The target is an AraC family transcriptional regulator from a Calditrichota bacterium.

Target sequence: MKNDFHTLFPLEALYAGIRQNSPPFVEIPETEIPQPQRQLLAHSNDMTPTLESFYRQNIALNVLHKTVTDEYLHRMVTLDCENDEPVLFGAICIHLLQFPEPIRSKTLACRQPLGGILRDHPLPHSSEPLFFFRVLSDAVINRAFGMTQSRWLFGRLNRLLLPDGQPLVEVVEILPETSPK

Starting minibinder sequence: DNFALIQSAIIKLFKLMRQYATGEITKEEAKKKLDEVEKRAKKKVEKRLKEIKDPEEKEELKDDFDYFKEIHSSMIDFVKNELGKNWSFDPNQ

Backbone model:
Amino acid sequence: MKNDFHTLFPLEALYAGIRQNSPPFVEIPETEIPQPQRQLLAHSNDMTPTLESFYRQNIALNVLHKTVTDEYLHRMVTLDCENDEPVLFGAICIHLLQFPEPIRSKTLACRQPLGGILRDHPLPHSSEPLFFFRVLSDAVINRAFGMTQSRWLFGRLNRLLLPDGQPLVEVVEILPETSPK
Amino acid sequence: DNFALIQSAIIKLFKLMRQYATGEITKEEAKKKLDEVEKRAKKKVEKRLKEIKDPEEKEELKDDFDYFKEIHSSMIDFVKNELGKNWSFDPNQ
């Protein structure tokens, strides 16, 4: 069954948690993503290693907002290059109970990007991009990227799955404007 | 904590809306499951309200639960009426 509408979970849930409207978006095919954003979005690998390879820098986690429950860690973050320059805005739902120690505790500590933790403590998983979109940046995203004007940015909705198909992570990943056009 | 209770319920509502949007659940299943989240959240909030002694803390939880109910009602109305291509909720309207 196919419905006419789209949702960017967990972005919309996090925006509701801060009592703000989520930004408007339009689903687009991979081919409408310009470079270099396409190479950073249109893949089935973890995002942190992808960004580290592209920028040739370590990537740090910066938490903008989080909610912790017994089952889930929900957070709105940036991933920053070494000069504290944000290169990704992320909205992530992490299924905590699916992670063994020490991954679970390290993830809760919010000191390192999940992709870095999983590199250091391998856990079999797959990455499944669900669709790509353009989104009109709002006050939240603009502040996160240090932007003063709304811009159409590109992103993806992605899932990380265990080999048995159980979800580990549901994530919206949005890239900044990396070149003037 | 009181905030986590409400936020957990909100998150569950949005997960169901994603499932409905992708066709993982039907319109009838979505309505039922959205109402189940509301019922379960109501029970937890009523129990928690009996435990709270500080009147300001109690009023804050009631306000947060009212906000959750507005989101739930908006989602139910959308699912019932198919009010357009996209659902959205403006917390300031």

All structures and binding effects described here are predicted by computation rather than measured in a laboratory.

## Ala4Val and Tyr67Leu

The first mutant combines Ala4Val with Tyr67Leu and is predicted to destabilize the complex. In the starting binder, Ala4 only grazes the target's Val68, whereas Tyr67 on helix 3 rests against target Ala16 and Arg19 and hydrogen-bonds to the Ala16 backbone. Leucine cannot form that side-chain bond, a plausible cause, although the mutant cannot be placed reliably and neither mutation is isolated. The starting design remains the template.

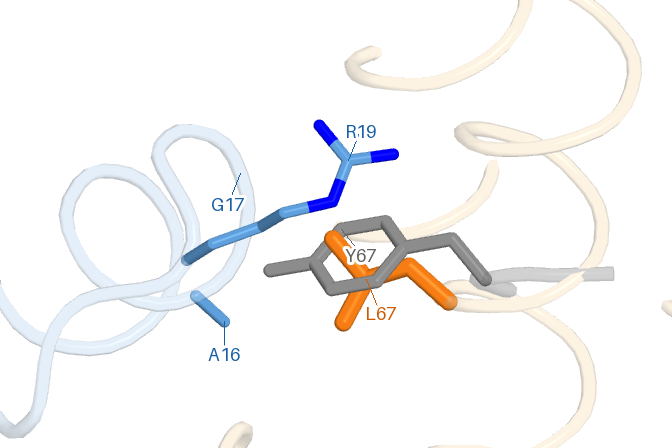
Tyr67Leu, with the old side chain in gray, the new in orange, and target Ala16, Gly17 and Arg19 in blue. Here and below, any dashes link polar atoms that lie close in one sampled model; the text goes by what most predictions agree on, which may be fewer bonds.

## Ala30Val and Pro91Val

With Ala30Val and Pro91Val, the modelled interaction gets stronger. Binder position 30, on helix 2, makes no lasting target contact either way. In the binder's terminal loop, Val91 keeps proline's contacts with target Arg19, Gln20 and Asn21 and adds a backbone hydrogen bond to Asn21. Proline lacks a backbone NH, so replacing it probably enables this bond. Both mutations enter the template.

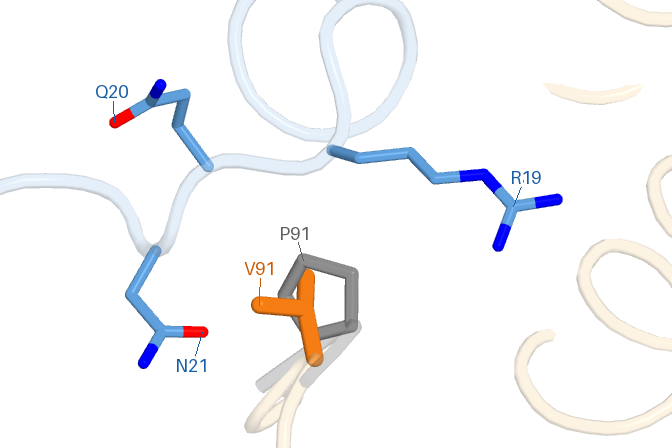
Pro91Val beside target Arg19, Gln20 and Asn21.

## Tyr20Ser

Tyr20Ser is predicted to destabilize the complex severely. The template's Tyr20, on helix 1, lies against target Phe5 while its backbone hydrogen-bonds to target Asn3. The mutant's position on the target is uncertain, but serine is presumably too small and polar to cover the phenyl ring. Tyrosine stays.

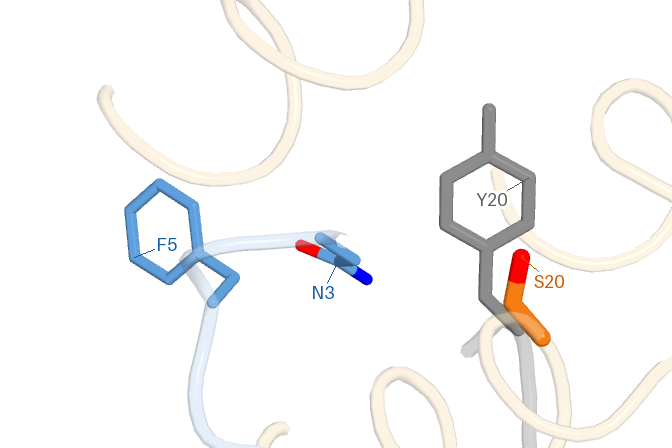
Tyr20Ser with target Asn3 and Phe5.

## Val91Asn

The Val91Asn mutant is less likely to bind, by the model. Asparagine retains the backbone bond to target Asn21 and adds a hydrogen bond to the backbone of target Arg19, but loses the packing against Gln20 and Asn21. A backbone bond between binder Lys85 and target Phe5 also disappears. The new polar contact apparently cannot repay these losses, and valine is kept.

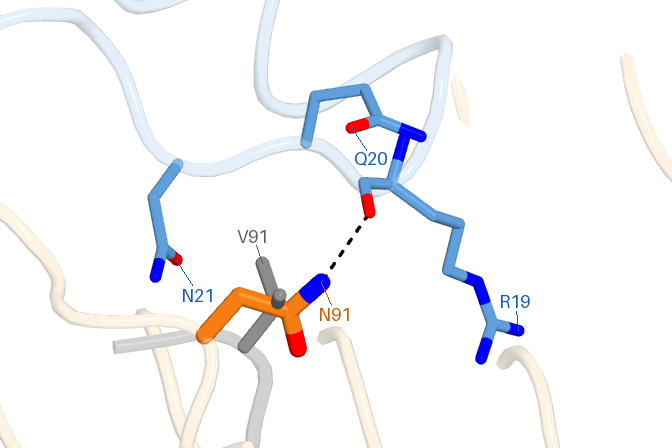
Val91Asn next to target Arg19, Gln20 and Asn21.

## Phe78Leu

Phe78Leu weakens the modelled interaction. Either side chain reaches target Phe5 from helix 3, but the mutant loses the backbone bond from binder Lys85 to that residue. The larger aromatic ring may hold this target loop in place better than leucine does. The template is unchanged.

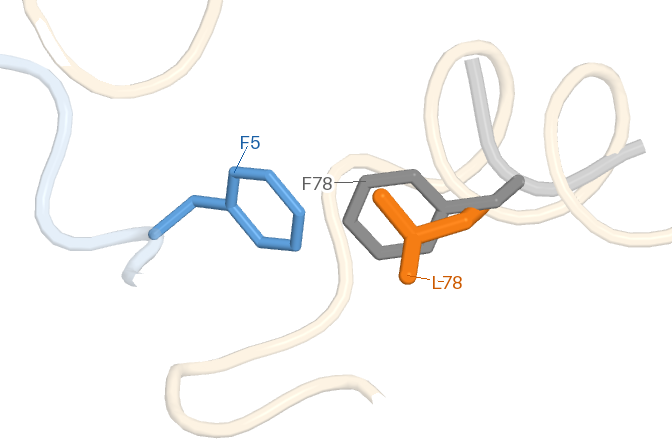
Phe78Leu beside target Phe5.

## Tyr20His

Tyr20His is predicted to destabilize the complex. Histidine merely brushes target Asn3, giving up the backbone bond and the contact with target Phe5, although binder Ile11 gains contact with target Ala13. As with serine, the likely shortfall is hydrophobic surface, which a smaller, more polar ring supplies poorly. The template retains Tyr20.

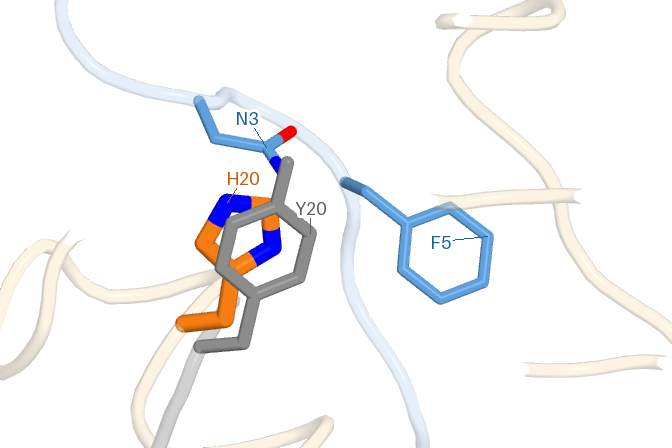
Tyr20His near target Asn3 and Phe5.

## Ile11Phe

Ile11Phe makes the design more likely to bind, by the model. On helix 1, isoleucine touches target Phe9, Thr67 and His74. Phenylalanine keeps His74 and trades the others for Ala13 and Leu14 on the target's helix, suggesting that its ring better fills the space between helix and strand. The mutant becomes the template, despite losing binder Gln7's contact with target Gly17 and binder Lys85's bond to target Phe5.

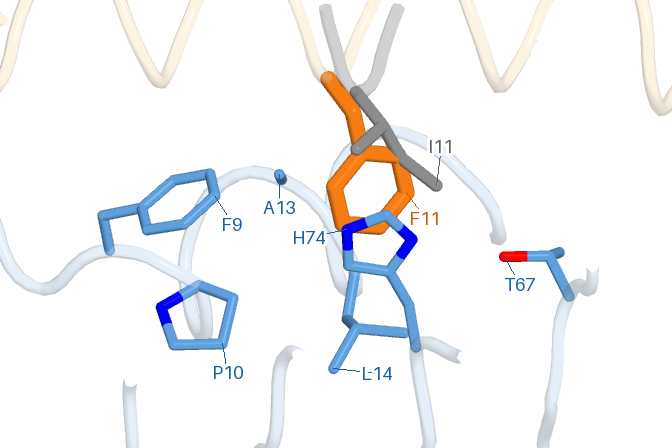
Ile11Phe among target Phe9, Ala13, Leu14, Thr67 and His74.

## Arg18Asn and Tyr67Glu

When Arg18Asn accompanies Tyr67Glu, the modelled interaction gets much weaker. Binder Asn18 stays against target Phe9 and exchanges a salt bridge with target Glu170 for a hydrogen bond to target Thr7. Binder Glu67 pairs with target Arg19 but forfeits tyrosine's packing and its bond to target Ala16. Charge pairing may be a poor substitute for that ring, though either mutation could contribute. Neither is kept.

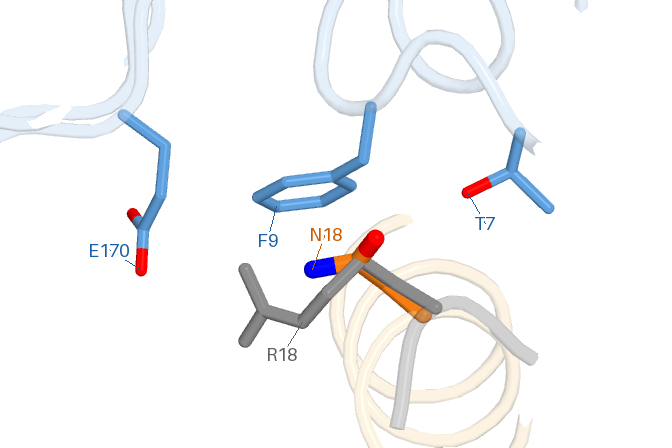
Arg18Asn with target Thr7, Phe9 and Glu170.

## Arg18His

On its own, Arg18His is predicted to stabilize the complex. Arginine forms a salt bridge with target Glu170 but also brings positive charge close to target Arg159. Histidine, shorter and mostly neutral, preserves the contact with target Phe9 and hydrogen-bonds to target Thr7. That bond and the relief from repulsion seem to outweigh the lost bridge. His18 joins the template.

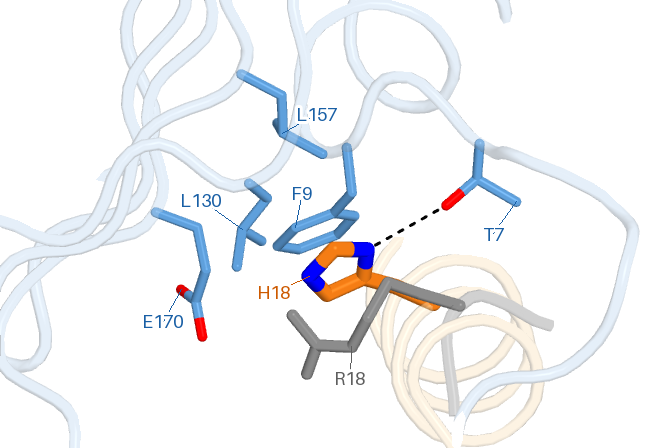
Arg18His amid target Thr7, Phe9, Leu130, Leu157 and Glu170.

## Tyr67Lys

By the model, the Tyr67Lys mutant is far less likely to bind. Lysine finds no stable partner, abandoning target Ala16 and Arg19, and its charge may repel the latter. Helix 1 contacts also rearrange, with binder His18 losing its bond to target Thr7. This single mutation supports the idea that tyrosine's ring and hydroxyl anchor helix 3, and the template keeps Tyr67.

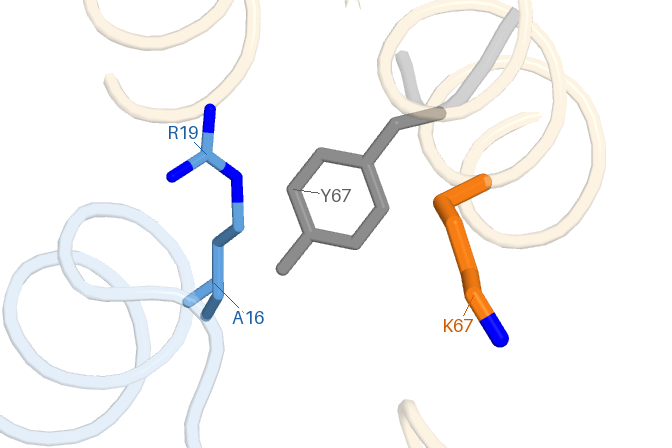
Tyr67Lys with target Ala16 and Arg19.

## His18Arg and Val91Pro

Together, His18Arg and Val91Pro greatly weaken the modelled interaction. Binder Arg18 loses the bond to target Thr7 and again approaches target Arg159, while binder Pro91 no longer holds the target loop from Arg19 to Asn21. Both reversions probably contribute, and neither is adopted.

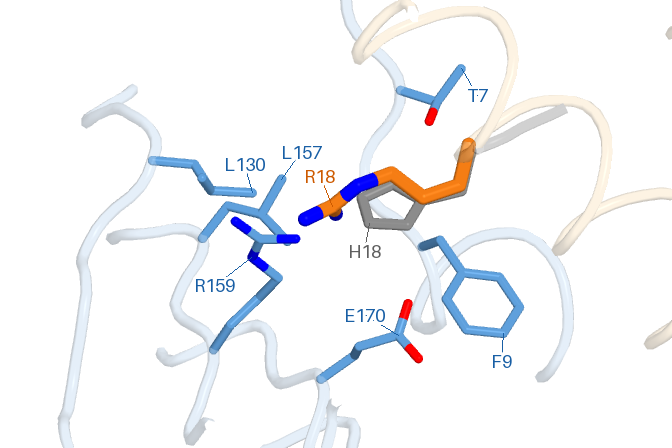
His18Arg near target Thr7, Phe9, Arg159 and Glu170.

## Glu82Gln

Glu82Gln leaves predicted stability about the same. The binder's loop glutamate has no persistent target contact, and glutamine only skims target Phe5, so this position appears peripheral. A new hydrogen bond between binder Lys15 and target His95 brings no evident benefit. The template stands.

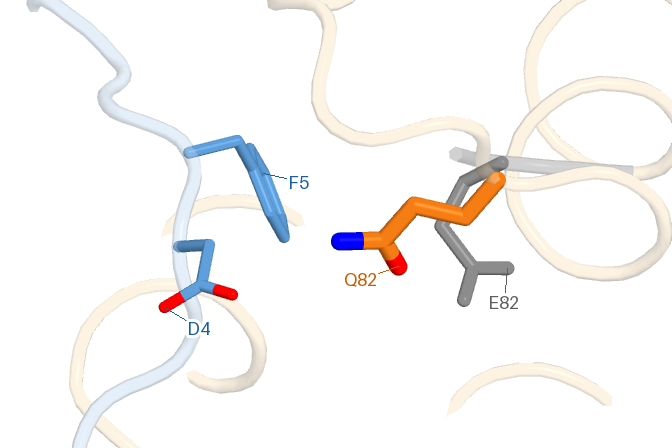
Glu82Gln beside target Asp4 and Phe5.

## Lys15Tyr and His18Arg

Pairing Lys15Tyr with His18Arg is predicted to destabilize the complex. Binder Tyr15 contacts target Phe9 and His95, replacing lysine's salt bridge to target Glu170 with a hydrogen bond. Binder Arg18 pairs with Glu170 but sits near target Arg159 again, and binder Tyr20 and Ala21 lose their backbone bonds to target Asn3. Arginine's return could explain the decline, leaving tyrosine's effect unresolved. The pair is dropped.

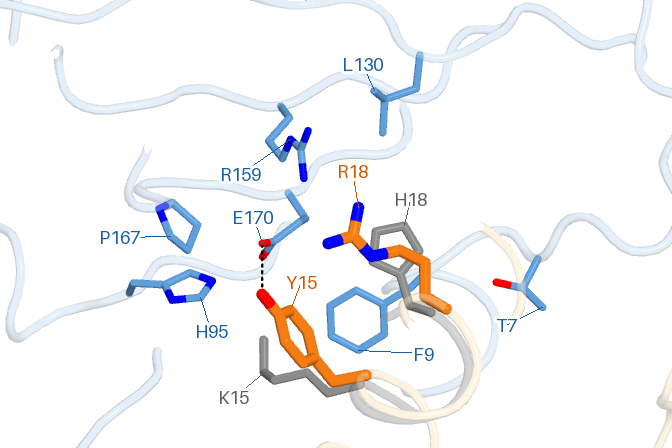
Lys15Tyr and His18Arg with target Thr7, Phe9, His95, Arg159 and Glu170.

## Tyr20Met and Asp64Glu

With Tyr20Met and Asp64Glu, the modelled interaction is essentially unchanged. Binder Glu64 preserves the salt bridge to target Arg19, and binder Met20 still covers target Phe5, although the backbone bonds to target Asn3 are lost. Set beside serine and histidine, methionine suggests that hydrophobic contact is what matters most at position 20. Neither mutation is carried forward.

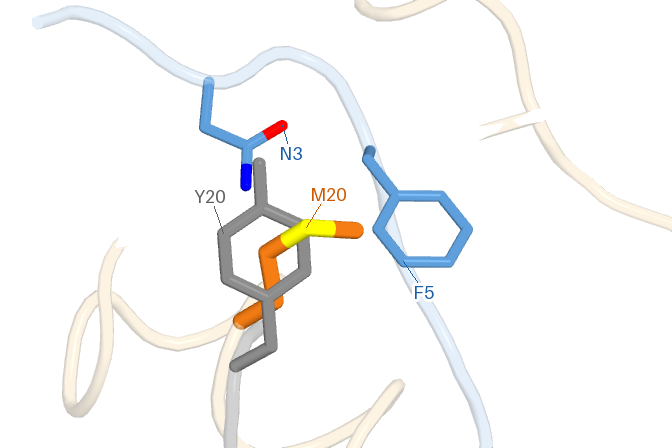
Tyr20Met next to target Asn3 and Phe5.

## Trp87Phe

The Trp87Phe mutant is about as likely to bind as the template, by the model. Tryptophan in this binder loop has no consistent target partner, and phenylalanine makes only glancing contact with target Phe5, His6 and Glu12. Neither ring seems to contribute much to the interface, and tryptophan remains.

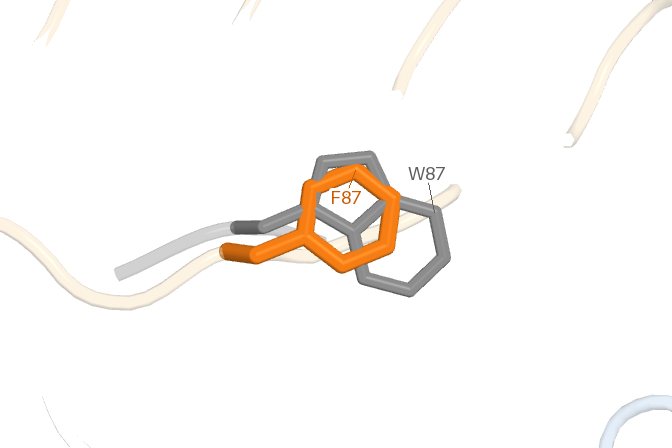
Trp87Phe, with no target residue near enough to be drawn.

## Ser8Glu

Ser8Glu has no clear effect on predicted stability. Glutamate lies more fully against target Thr69 than serine does, but gains no hydrogen bond or salt bridge, which may be why the extra reach achieves little. The template keeps serine.

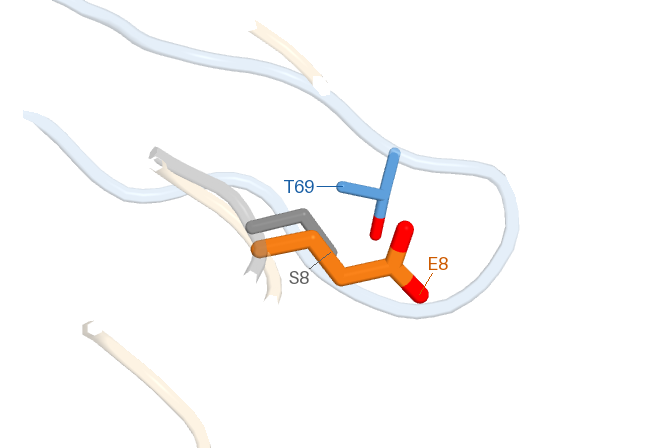
Ser8Glu beside target Thr69.

## Phe11Arg and His18Arg

Combining Phe11Arg and His18Arg is predicted to destabilize the complex sharply. No reliable bound arrangement emerges, so any explanation rests on the old contacts. Binder Arg11 would push a charge toward the target's nonpolar Ala13 and Leu14, probably compounding the cost of Arg18. Both mutations are discarded.

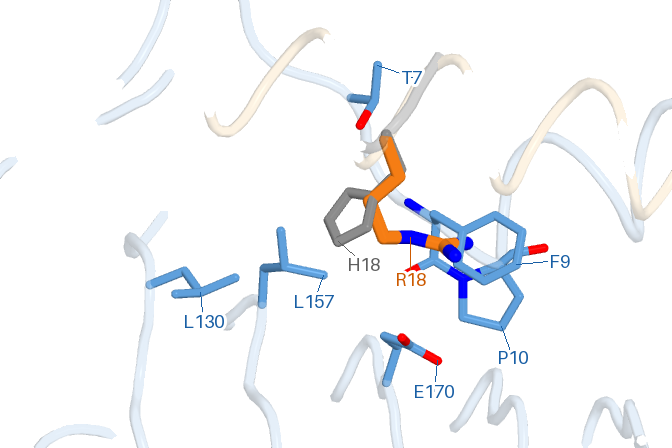
His18Arg, with the mutant overlaid on the template's pose, near target Thr7, Phe9 and Glu170.

## Gln7Leu and Lys15Tyr

Gln7Leu and Lys15Tyr together strengthen the modelled interaction. Binder Leu7 keeps the contact with target Thr67 and adds target Gly17. Binder Tyr15 stays against target Phe9 and gains target His95, giving up target Tyr72 and the Glu170 salt bridge. Binder Phe11 also reaches target Thr67, while binder His18 and Ala21 lose their bonds to target Thr7 and Asn3, respectively. Better nonpolar packing may outweigh the polar losses, but neither mutation can be credited alone. Both are kept.

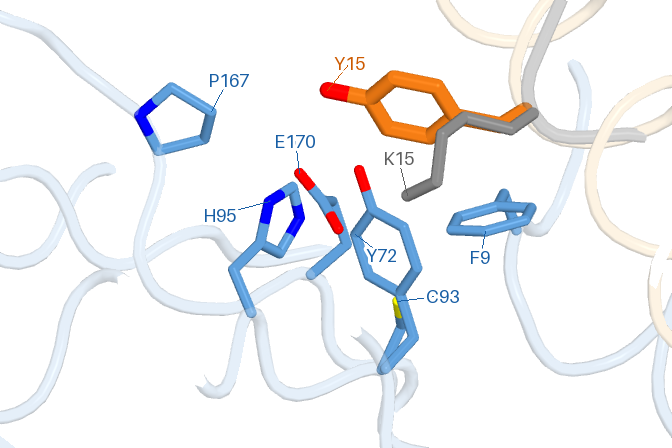
Lys15Tyr among target Phe9, Tyr72, His95 and Glu170.

## What the target wants

The best design carries Gln7Leu, Ile11Phe, Lys15Tyr, Arg18His, Ala30Val and Pro91Val. By the model, it is far more likely to bind than the starting design.

Final sequence: DNFALILSAIFKLFYLMHQYATGEITKEEVKKKLDEVEKRAKKKVEKRLKEIKDPEEKEELKDDFDYFKEIHSSMIDFVKNELGKNWSFDVNQ

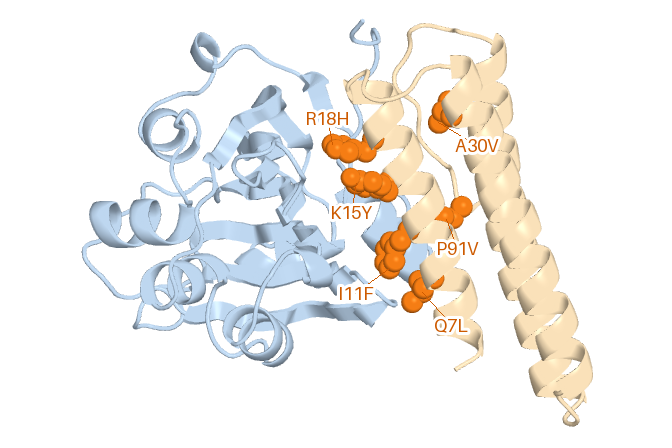
The final complex, with the target in pale blue, the binder in pale orange and side chains that differ from the start as orange spheres.

The predictions favor a largely hydrophobic face on binder helix 1. Phe11 fits between target Ala13, Leu14 and His74, alongside the binder's unmutated Phe14, and Leu7 and Tyr15 are favored as a pair. At binder position 18, histidine suits the surroundings of target Arg159 better than arginine. Target Phe5 calls for a large hydrophobic residue at binder position 20, tyrosine or possibly methionine, and phenylalanine over leucine at 78.

Around target Arg19, the favored binder has tyrosine at 67, an acidic residue at 64, and valine at 91, which combines packing with a backbone free to hydrogen-bond. The changes tried at binder positions 8, 82 and 87 make little difference. The predictions argue against smaller polar residues at 20, charged replacements at 67, asparagine at 91 and, less conclusively, proline at 91 or arginine at 11.